Tuning a nanobody against an actinomycete YdeI/OmpD-associated protein

The target is a bacteriocin-protection, YdeI or OmpD-associated protein from Actinomycetes, or possibly one domain of it: MNEITARNAAEWEAWLAAHHDTTKEVWIRTAKKHSGIESIRPDEATEVALCFGWIDSHRRRVDETWFLQRYSPRRKGSHWSAANLTLAAQLIAAGRMRPAGLAEFTRAR

The starting binder is a 115-residue nanobody: QLQLVESGGGLVQAGGSMRLSCAASRNIIPYNMGWHRQAPGKQRELVAKISVSVTYYADSVKGRFTISRDNTKNTVYLQMNSLKVEDTAVYYCAAAEGFGEPSYWGQGTQVTVSS

Computed backbone of the complex, before any changes:
Amino acid sequence: MNEITARNAAEWEAWLAAHHDTTKEVWIRTAKKHSGIESIRPDEATEVALCFGWIDSHRRRVDETWFLQRYSPRRKGSHWSAANLTLAAQLIAAGRMRPAGLAEFTRAR
Amino acid sequence: QLQLVESGGGLVQAGGSMRLSCAASRNIIPYNMGWHRQAPGKQRELVAKISVSVTYYADSVKGRFTISRDNTKNTVYLQMNSLKVEDTAVYYCAAAEGFGEPSYWGQGTQVTVSS
């Protein structure tokens, strides 16, 4: 099981830039907001992931402080929610979409 | 090179409201925009930021401050309500070219909240 930490969106982006095309999944060990521990927020993590054609899925509780959030590349033919299509279009308009994310968005038509 | 100019600061009584503006010299759509502040003798801290889909607020301002952007005017706003003396600081507009640290900063605008 691949498990990582990311303190913020920049660390997550750097990980994806290095691994998005060779890794099949990763679990982000994420601190709950009330803990006071610096950790990437799930909403930021999903926005970053979509830029690389990755998506969030299962979440596992660890304890009162930590949980694991799974991210993986979108599967071929996977359905896009309306919310994710809207976000992808916005990221493209902003010039934020990476080539891998654009390829996945184009495939979802 | 992106230039950022803050305005709207000044003196306000506790409990009052103020809106800060940040005018950008070019299109802000590609940038993650934010507001930071630095009180005397303290480190600069993130107050609010706005990406494509996400807004973030420091716990100390949540529910009282609202960040927004008007991409057609290349302007970012910070609406500050229910102001407290501890909100007194120089407020800086910032822009990041990705998810990392801001690459561009304004000169700052002073906000002073009197009791």

Residues are numbered sequentially along each chain, not by an antibody scheme. The target's site is mostly helical, with acidic E13, D43, E44 and E47, nonpolar A9, V48, L87, L91 and A94, and polar Q90. Its loops add R41 and R96. All structures here are computed, and the effect of each substitution is inferred from those predictions, not measured. Each trial starts from, and is compared with, the best design so far.

Trial 1 is I29R in CDR1, where the isoleucine rests against the target's A94. Does it affect predicted binding?

Result: It seems to, as predicted binding improves, and I29R is kept. The arginine still rests on A94. Binder V52 and F99 gain backbone hydrogen bonds to target E47 and E13 respectively, while binder Y56 stops packing against target R41. The benefit may come from a small resettling of the interface.

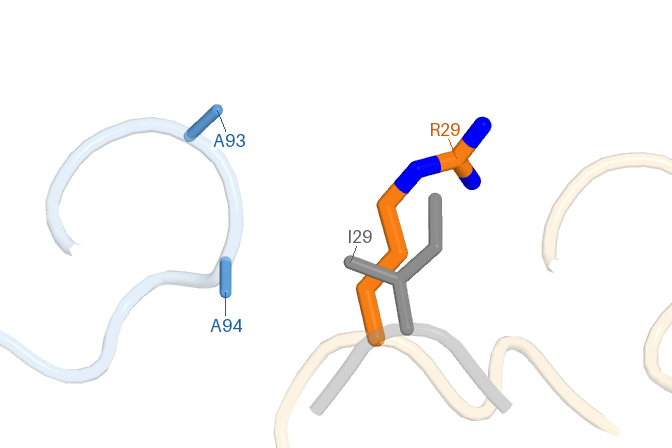
I29R beside target A93 and A94, with the old side chain gray, the new one orange and the target's residues blue. Throughout, dashed lines are the polar contacts of just the one model drawn; the text goes by what most predictions agree on, which may be fewer bonds.

Trial 2 pairs V54T in CDR2 with F99Y in CDR3. The valine lies against target D43 and E44, and the phenylalanine against A9, E13, E47 and V48. Does the pair weaken modelled binding?

Result: No, it strengthens modelled binding, and both substitutions carry forward. T54 keeps the same neighbors. Y99 retains the ring's contacts, also packs against target R96, and hydrogen bonds to E47 and R96, although binder V52 loses its backbone bond to E47. The tyrosine hydroxyl plausibly suits these charged partners, but neither substitution is tested alone.

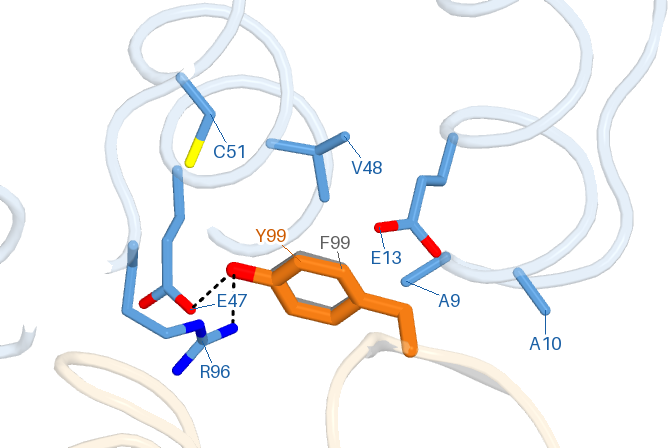
F99Y among target A9, E13, E47, V48 and R96.

Trial 3 is S53H in CDR2, where the serine holds target E47 through side-chain and backbone hydrogen bonds. True or false: the design is predicted to become a weaker binder?

Result: True, it is predicted to be much weaker. Histidine keeps the backbone bond and leans on target E47 and L87, but the side-chain bond is gone. Packing seems a poor replacement for a hydroxyl bonded to a carboxylate.

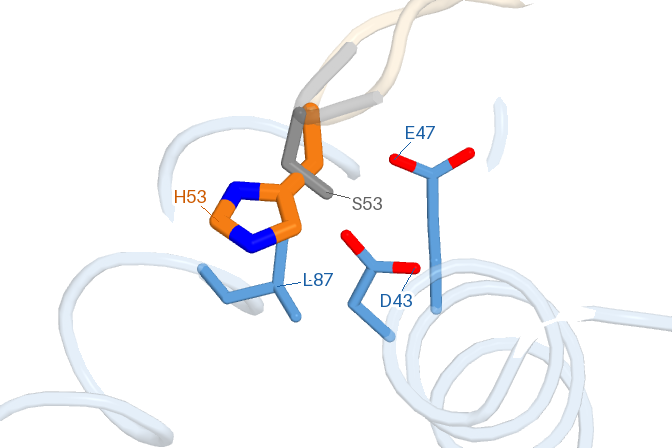
S53H with target D43, E47 and L87.

Trial 4 is G98E in CDR3, where the glycine only grazes target E13. What verdict describes the predicted effect on binding?

Result: Decline. The predicted loss is large, and the binder cannot be placed reliably on the target. A glutamate may repel E13, or the loop may need glycine's flexibility.

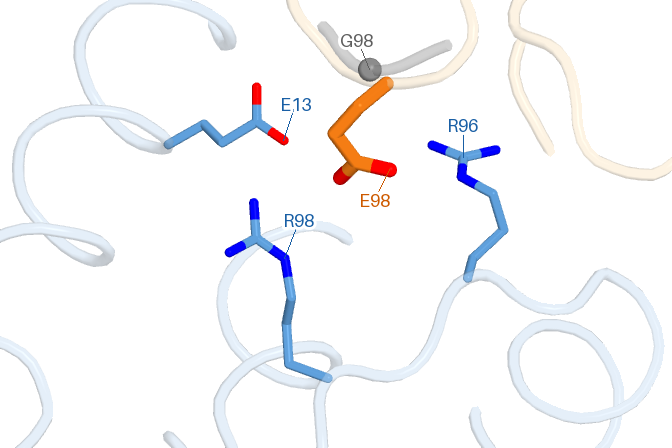
G98E laid onto the earlier design's pose, near target E13, R96 and R98.

Trial 5 is T54R, replacing the threonine that sits against target D43 and E44. Would you expect it to loosen the binder's hold?

Result: Yes, the modelled hold loosens greatly, and no dependable arrangement emerges. Arginine's charge complements these acids, so the likelier problem is a lack of room for its long side chain.

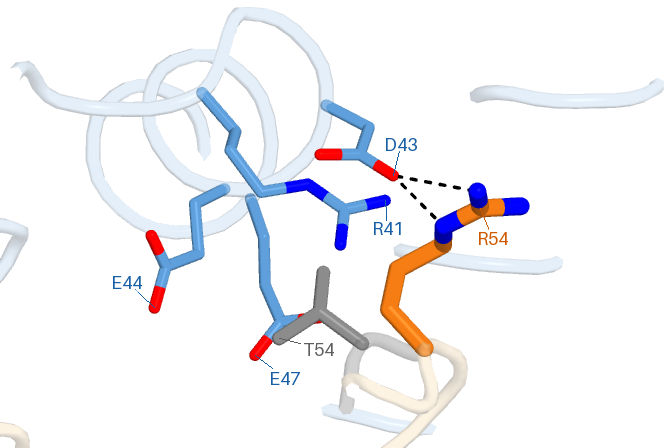
T54R with target R41, D43, E44 and E47.

Trial 6 is N32W in CDR1, where the asparagine hydrogen bonds to target R96. Does it alter predicted binding?

Result: It seems to, as predicted binding weakens sharply and the binder's position becomes uncertain. Tryptophan lacks an oxygen to accept a hydrogen bond from arginine, and is probably too bulky as well.

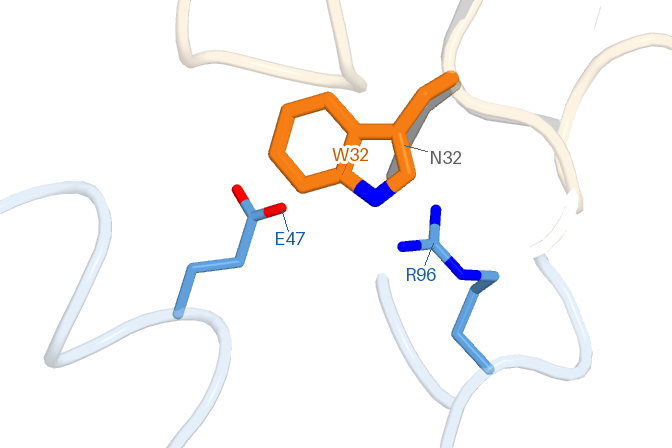
N32W overlaid on the earlier design's pose, with target E47 and R96.

Trial 7 is Y99E. The tyrosine nestles among target A9, E13, E47, V48 and R96, its side chain hydrogen bonding to E47 and R96. Does the substitution weaken computed binding?

Result: Yes, computed binding falls steeply, with no trustworthy model of the complex. Glutamate removes the ring and would bring a negative charge near target E13 and E47, and both effects probably hurt.

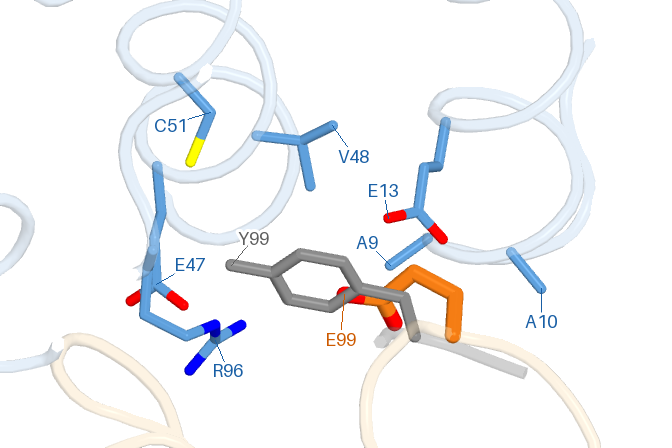
Y99E placed on the earlier design's pose, among target A9, E13, E47, V48 and R96.

Trial 8 combines V52T with Y99D. The CDR2 valine touches target Q90 and L91, while the tyrosine links E47 and R96. True or false: the pair makes a weaker predicted binder?

Result: True, the prediction is far weaker, and the new contacts are unresolved. Aspartate likely shares glutamate's problems at position 99, and threonine adds polarity beside a leucine, but their contributions cannot be separated.

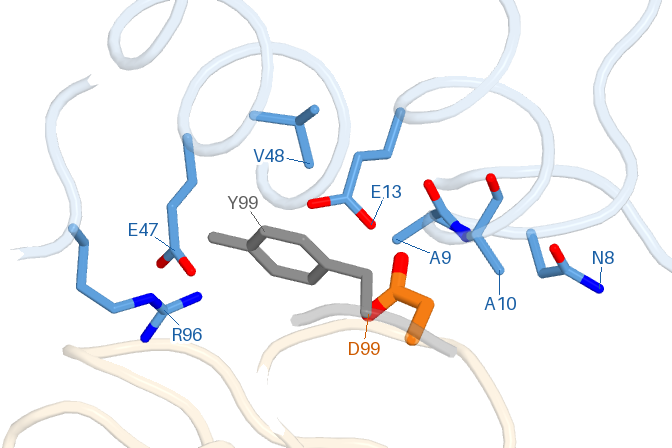
Y99D laid onto the earlier design's pose, among target A9, E13, E47, V48 and R96.

Trial 9 makes P30R in CDR1 and G98R in CDR3. The proline brushes target A94 and R96, and the glycine brushes E13. What is expected for binding?

Result: Decline. Predicted binding drops even though binder R30 makes a backbone hydrogen bond to target R96, and binder R98 and K49 form salt bridges with target E13 and E44 respectively. Against that, binder R98 sits near the target's own R98, binder K62 approaches target K33, and binder Y99 loses its backbone bond to E13. Repulsion and the lost bond may outweigh the gains.

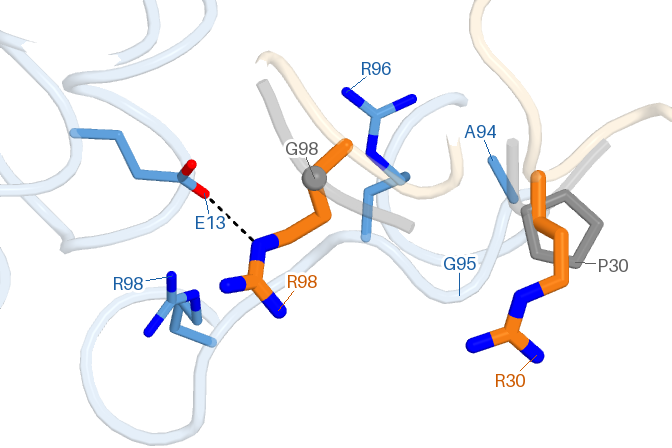
P30R and G98R with target E13, A94, R96 and R98.

Trial 10 is N32S, shortening the side chain that hydrogen bonds to target R96. Would you expect a looser hold?

Result: Yes, the predicted hold is much looser. Serine still bonds to R96, though binder Y99 loses its backbone bond to target E13. The contacts hardly explain so large a drop, but together with N32W it suggests that asparagine's particular size matters.

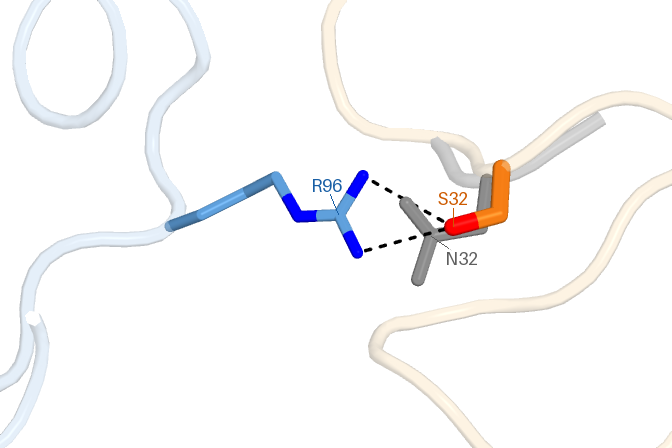
N32S beside target R96.

Trial 11 is V52K, at the valine lying against target Q90 and L91. Does it affect modelled binding?

Result: It seems to, as modelled binding becomes far weaker, without a convincing docked position. A long, charged lysine probably fits poorly where a compact, nonpolar side chain meets leucine.

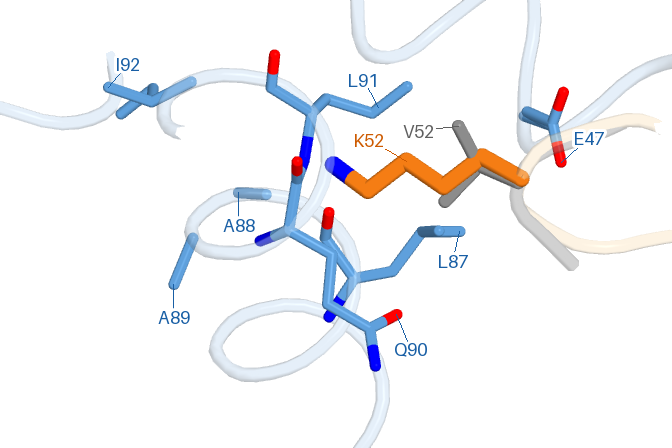
V52K overlaid on the earlier design's pose, near target E47, L87, Q90 and L91.

Trial 12 joins S51F in CDR2 with Y99F. The serine hydrogen bonds to target E47, and the tyrosine to both E47 and R96. Does the pair weaken predicted binding?

Result: Yes, predicted binding weakens greatly, and the binder's placement is doubtful. Both substitutions remove a hydroxyl partner of E47. Earlier designs dock with F99, which casts suspicion on the bulky F51, though this trial does not isolate it.

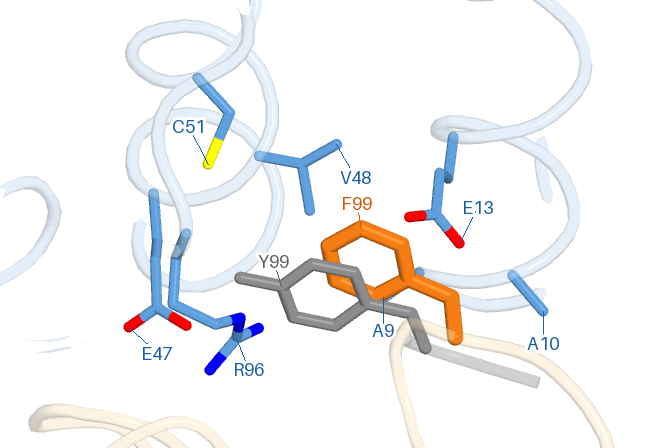
Y99F placed on the earlier design's pose, among target A9, E13, E47, V48 and R96.

Trial 13 is S51G, at that same serine bonded to target E47. True or false: the binder is expected to become weaker?

Result: True, it is computed to be far weaker, with no reliable bound arrangement. Glycine cannot crowd anything, so the missing hydroxyl is a likely cause, perhaps along with a floppier loop.

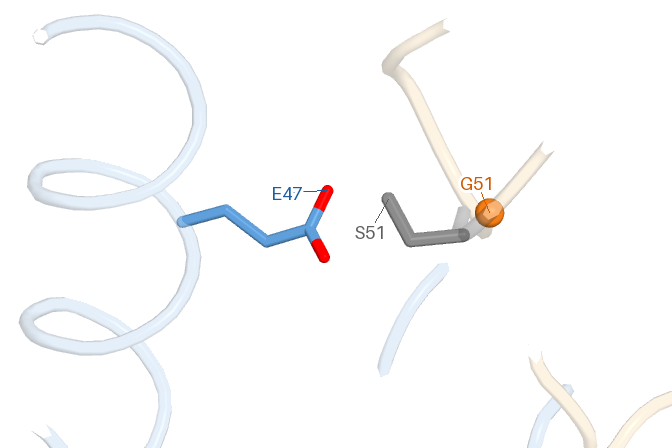
S51G beside target E47.

Trial 14 is S53Y, at the other CDR2 serine bonded to target E47. Which verdict sums up the predicted consequence?

Result: Decline. Predicted binding falls a long way, and the geometry is uncertain. Tyrosine has a hydroxyl too, but probably carries it too far from the backbone to stand in for serine's.

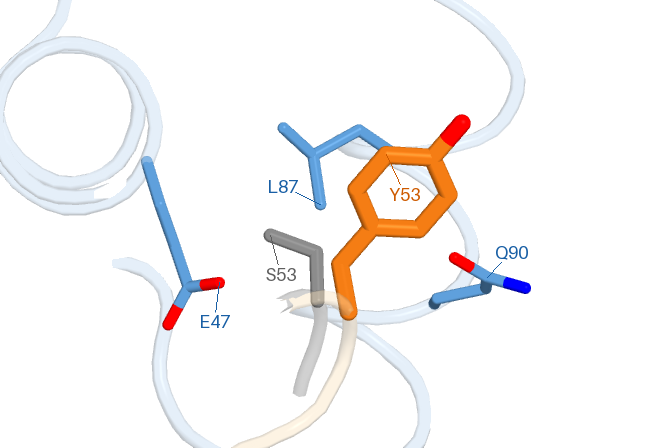
S53Y with target E47, L87 and Q90.

Trial 15 brings G98N and Y99W together. The glycine skims target E13, and the tyrosine lies against A9 and V48 while bonding to E13, E47 and R96. Would you expect the hold to loosen?

Result: Yes, the computed hold loosens severely, and no clear binding mode remains. Tryptophan is larger and lacks the hydroxyl, while asparagine may strain a turn suited to glycine. Either or both could be responsible.

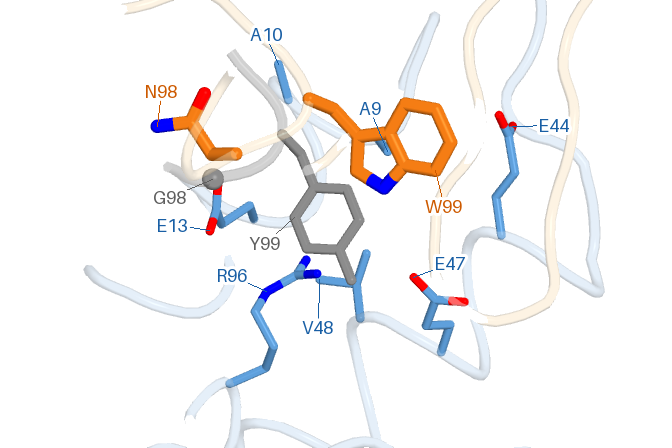
G98N and Y99W laid onto the earlier design's pose, near target A9, E13, E47, V48 and R96.

Trial 16 is Y56G in CDR2, where the tyrosine now makes only glancing contact with target R41. Does it affect predicted binding?

Result: It seems to, as predicted binding improves, and Y56G is kept. Glycine likewise scarcely reaches R41, but binder K49 regains the salt bridge with target E44 seen in the starting design. Removing a large, little-used ring may let CDR2 settle more favorably.

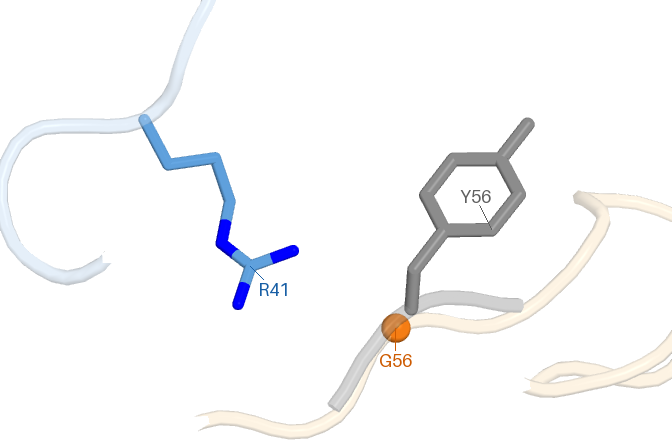
Y56G beside target R41.

Trial 17 is S53F, replacing the serine that grips target E47 through side-chain and backbone hydrogen bonds. Does it weaken modelled binding?

Result: Yes, modelled binding is much weaker. Phenylalanine keeps the backbone bond and presses against target E47, L87 and L91, but cannot make the side-chain bond. As with histidine and tyrosine, a ring seems unable to replace serine here.

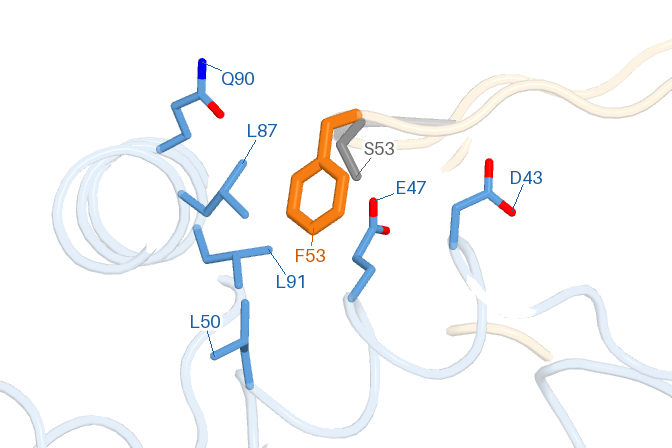
S53F with target E47, L87 and L91.

The best design overall comes from trial 16 and carries I29R, V54T, Y56G and F99Y. It is predicted to bind far better than the starting design, with a confidently modelled interface.

Its sequence is: QLQLVESGGGLVQAGGSMRLSCAASRNIRPYNMGWHRQAPGKQRELVAKISVSTTGYADSVKGRFTISRDNTKNTVYLQMNSLKVEDTAVYYCAAAEGYGEPSYWGQGTQVTVSS

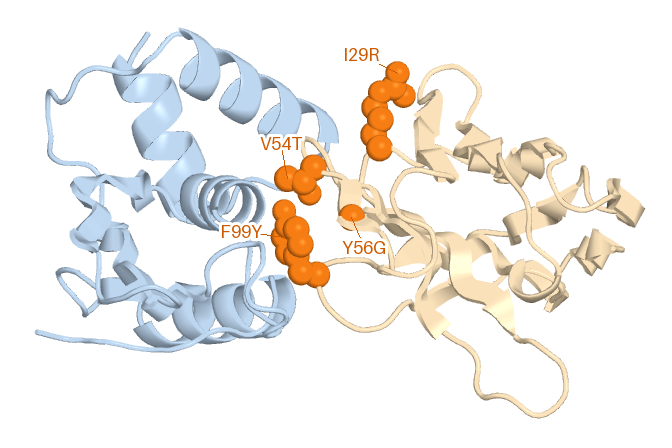
The whole final complex, with the target pale blue, the binder pale orange and the side chains that differ from the start as orange spheres.

The predictions favor a binder that surrounds target E47 with hydroxyl groups, from small serines at 51 and 53 and a tyrosine at 99. That tyrosine also packs against target A9, E13 and V48, and joins binder N32 in hydrogen bonding to R96. Around this core, they favor compact side chains, with valine at 52 against target Q90 and L91 and threonine at 54 against D43 and E44. Binder K49 pairs with target E44, binder T55 makes a backbone bond to target R41, and binder R29 rests on target A94. Glycine is preferred at 56 and 98 over the alternatives tried.

In the binder, the predictions disfavor rings at 53, loss of the hydroxyl at 51, long basic side chains at 52 or 54, acids at 98 or 99, and either serine or tryptophan at 32. Extra packing or salt bridges do not appear to pay when they cost the hydrogen bonds made by S53 or Y99.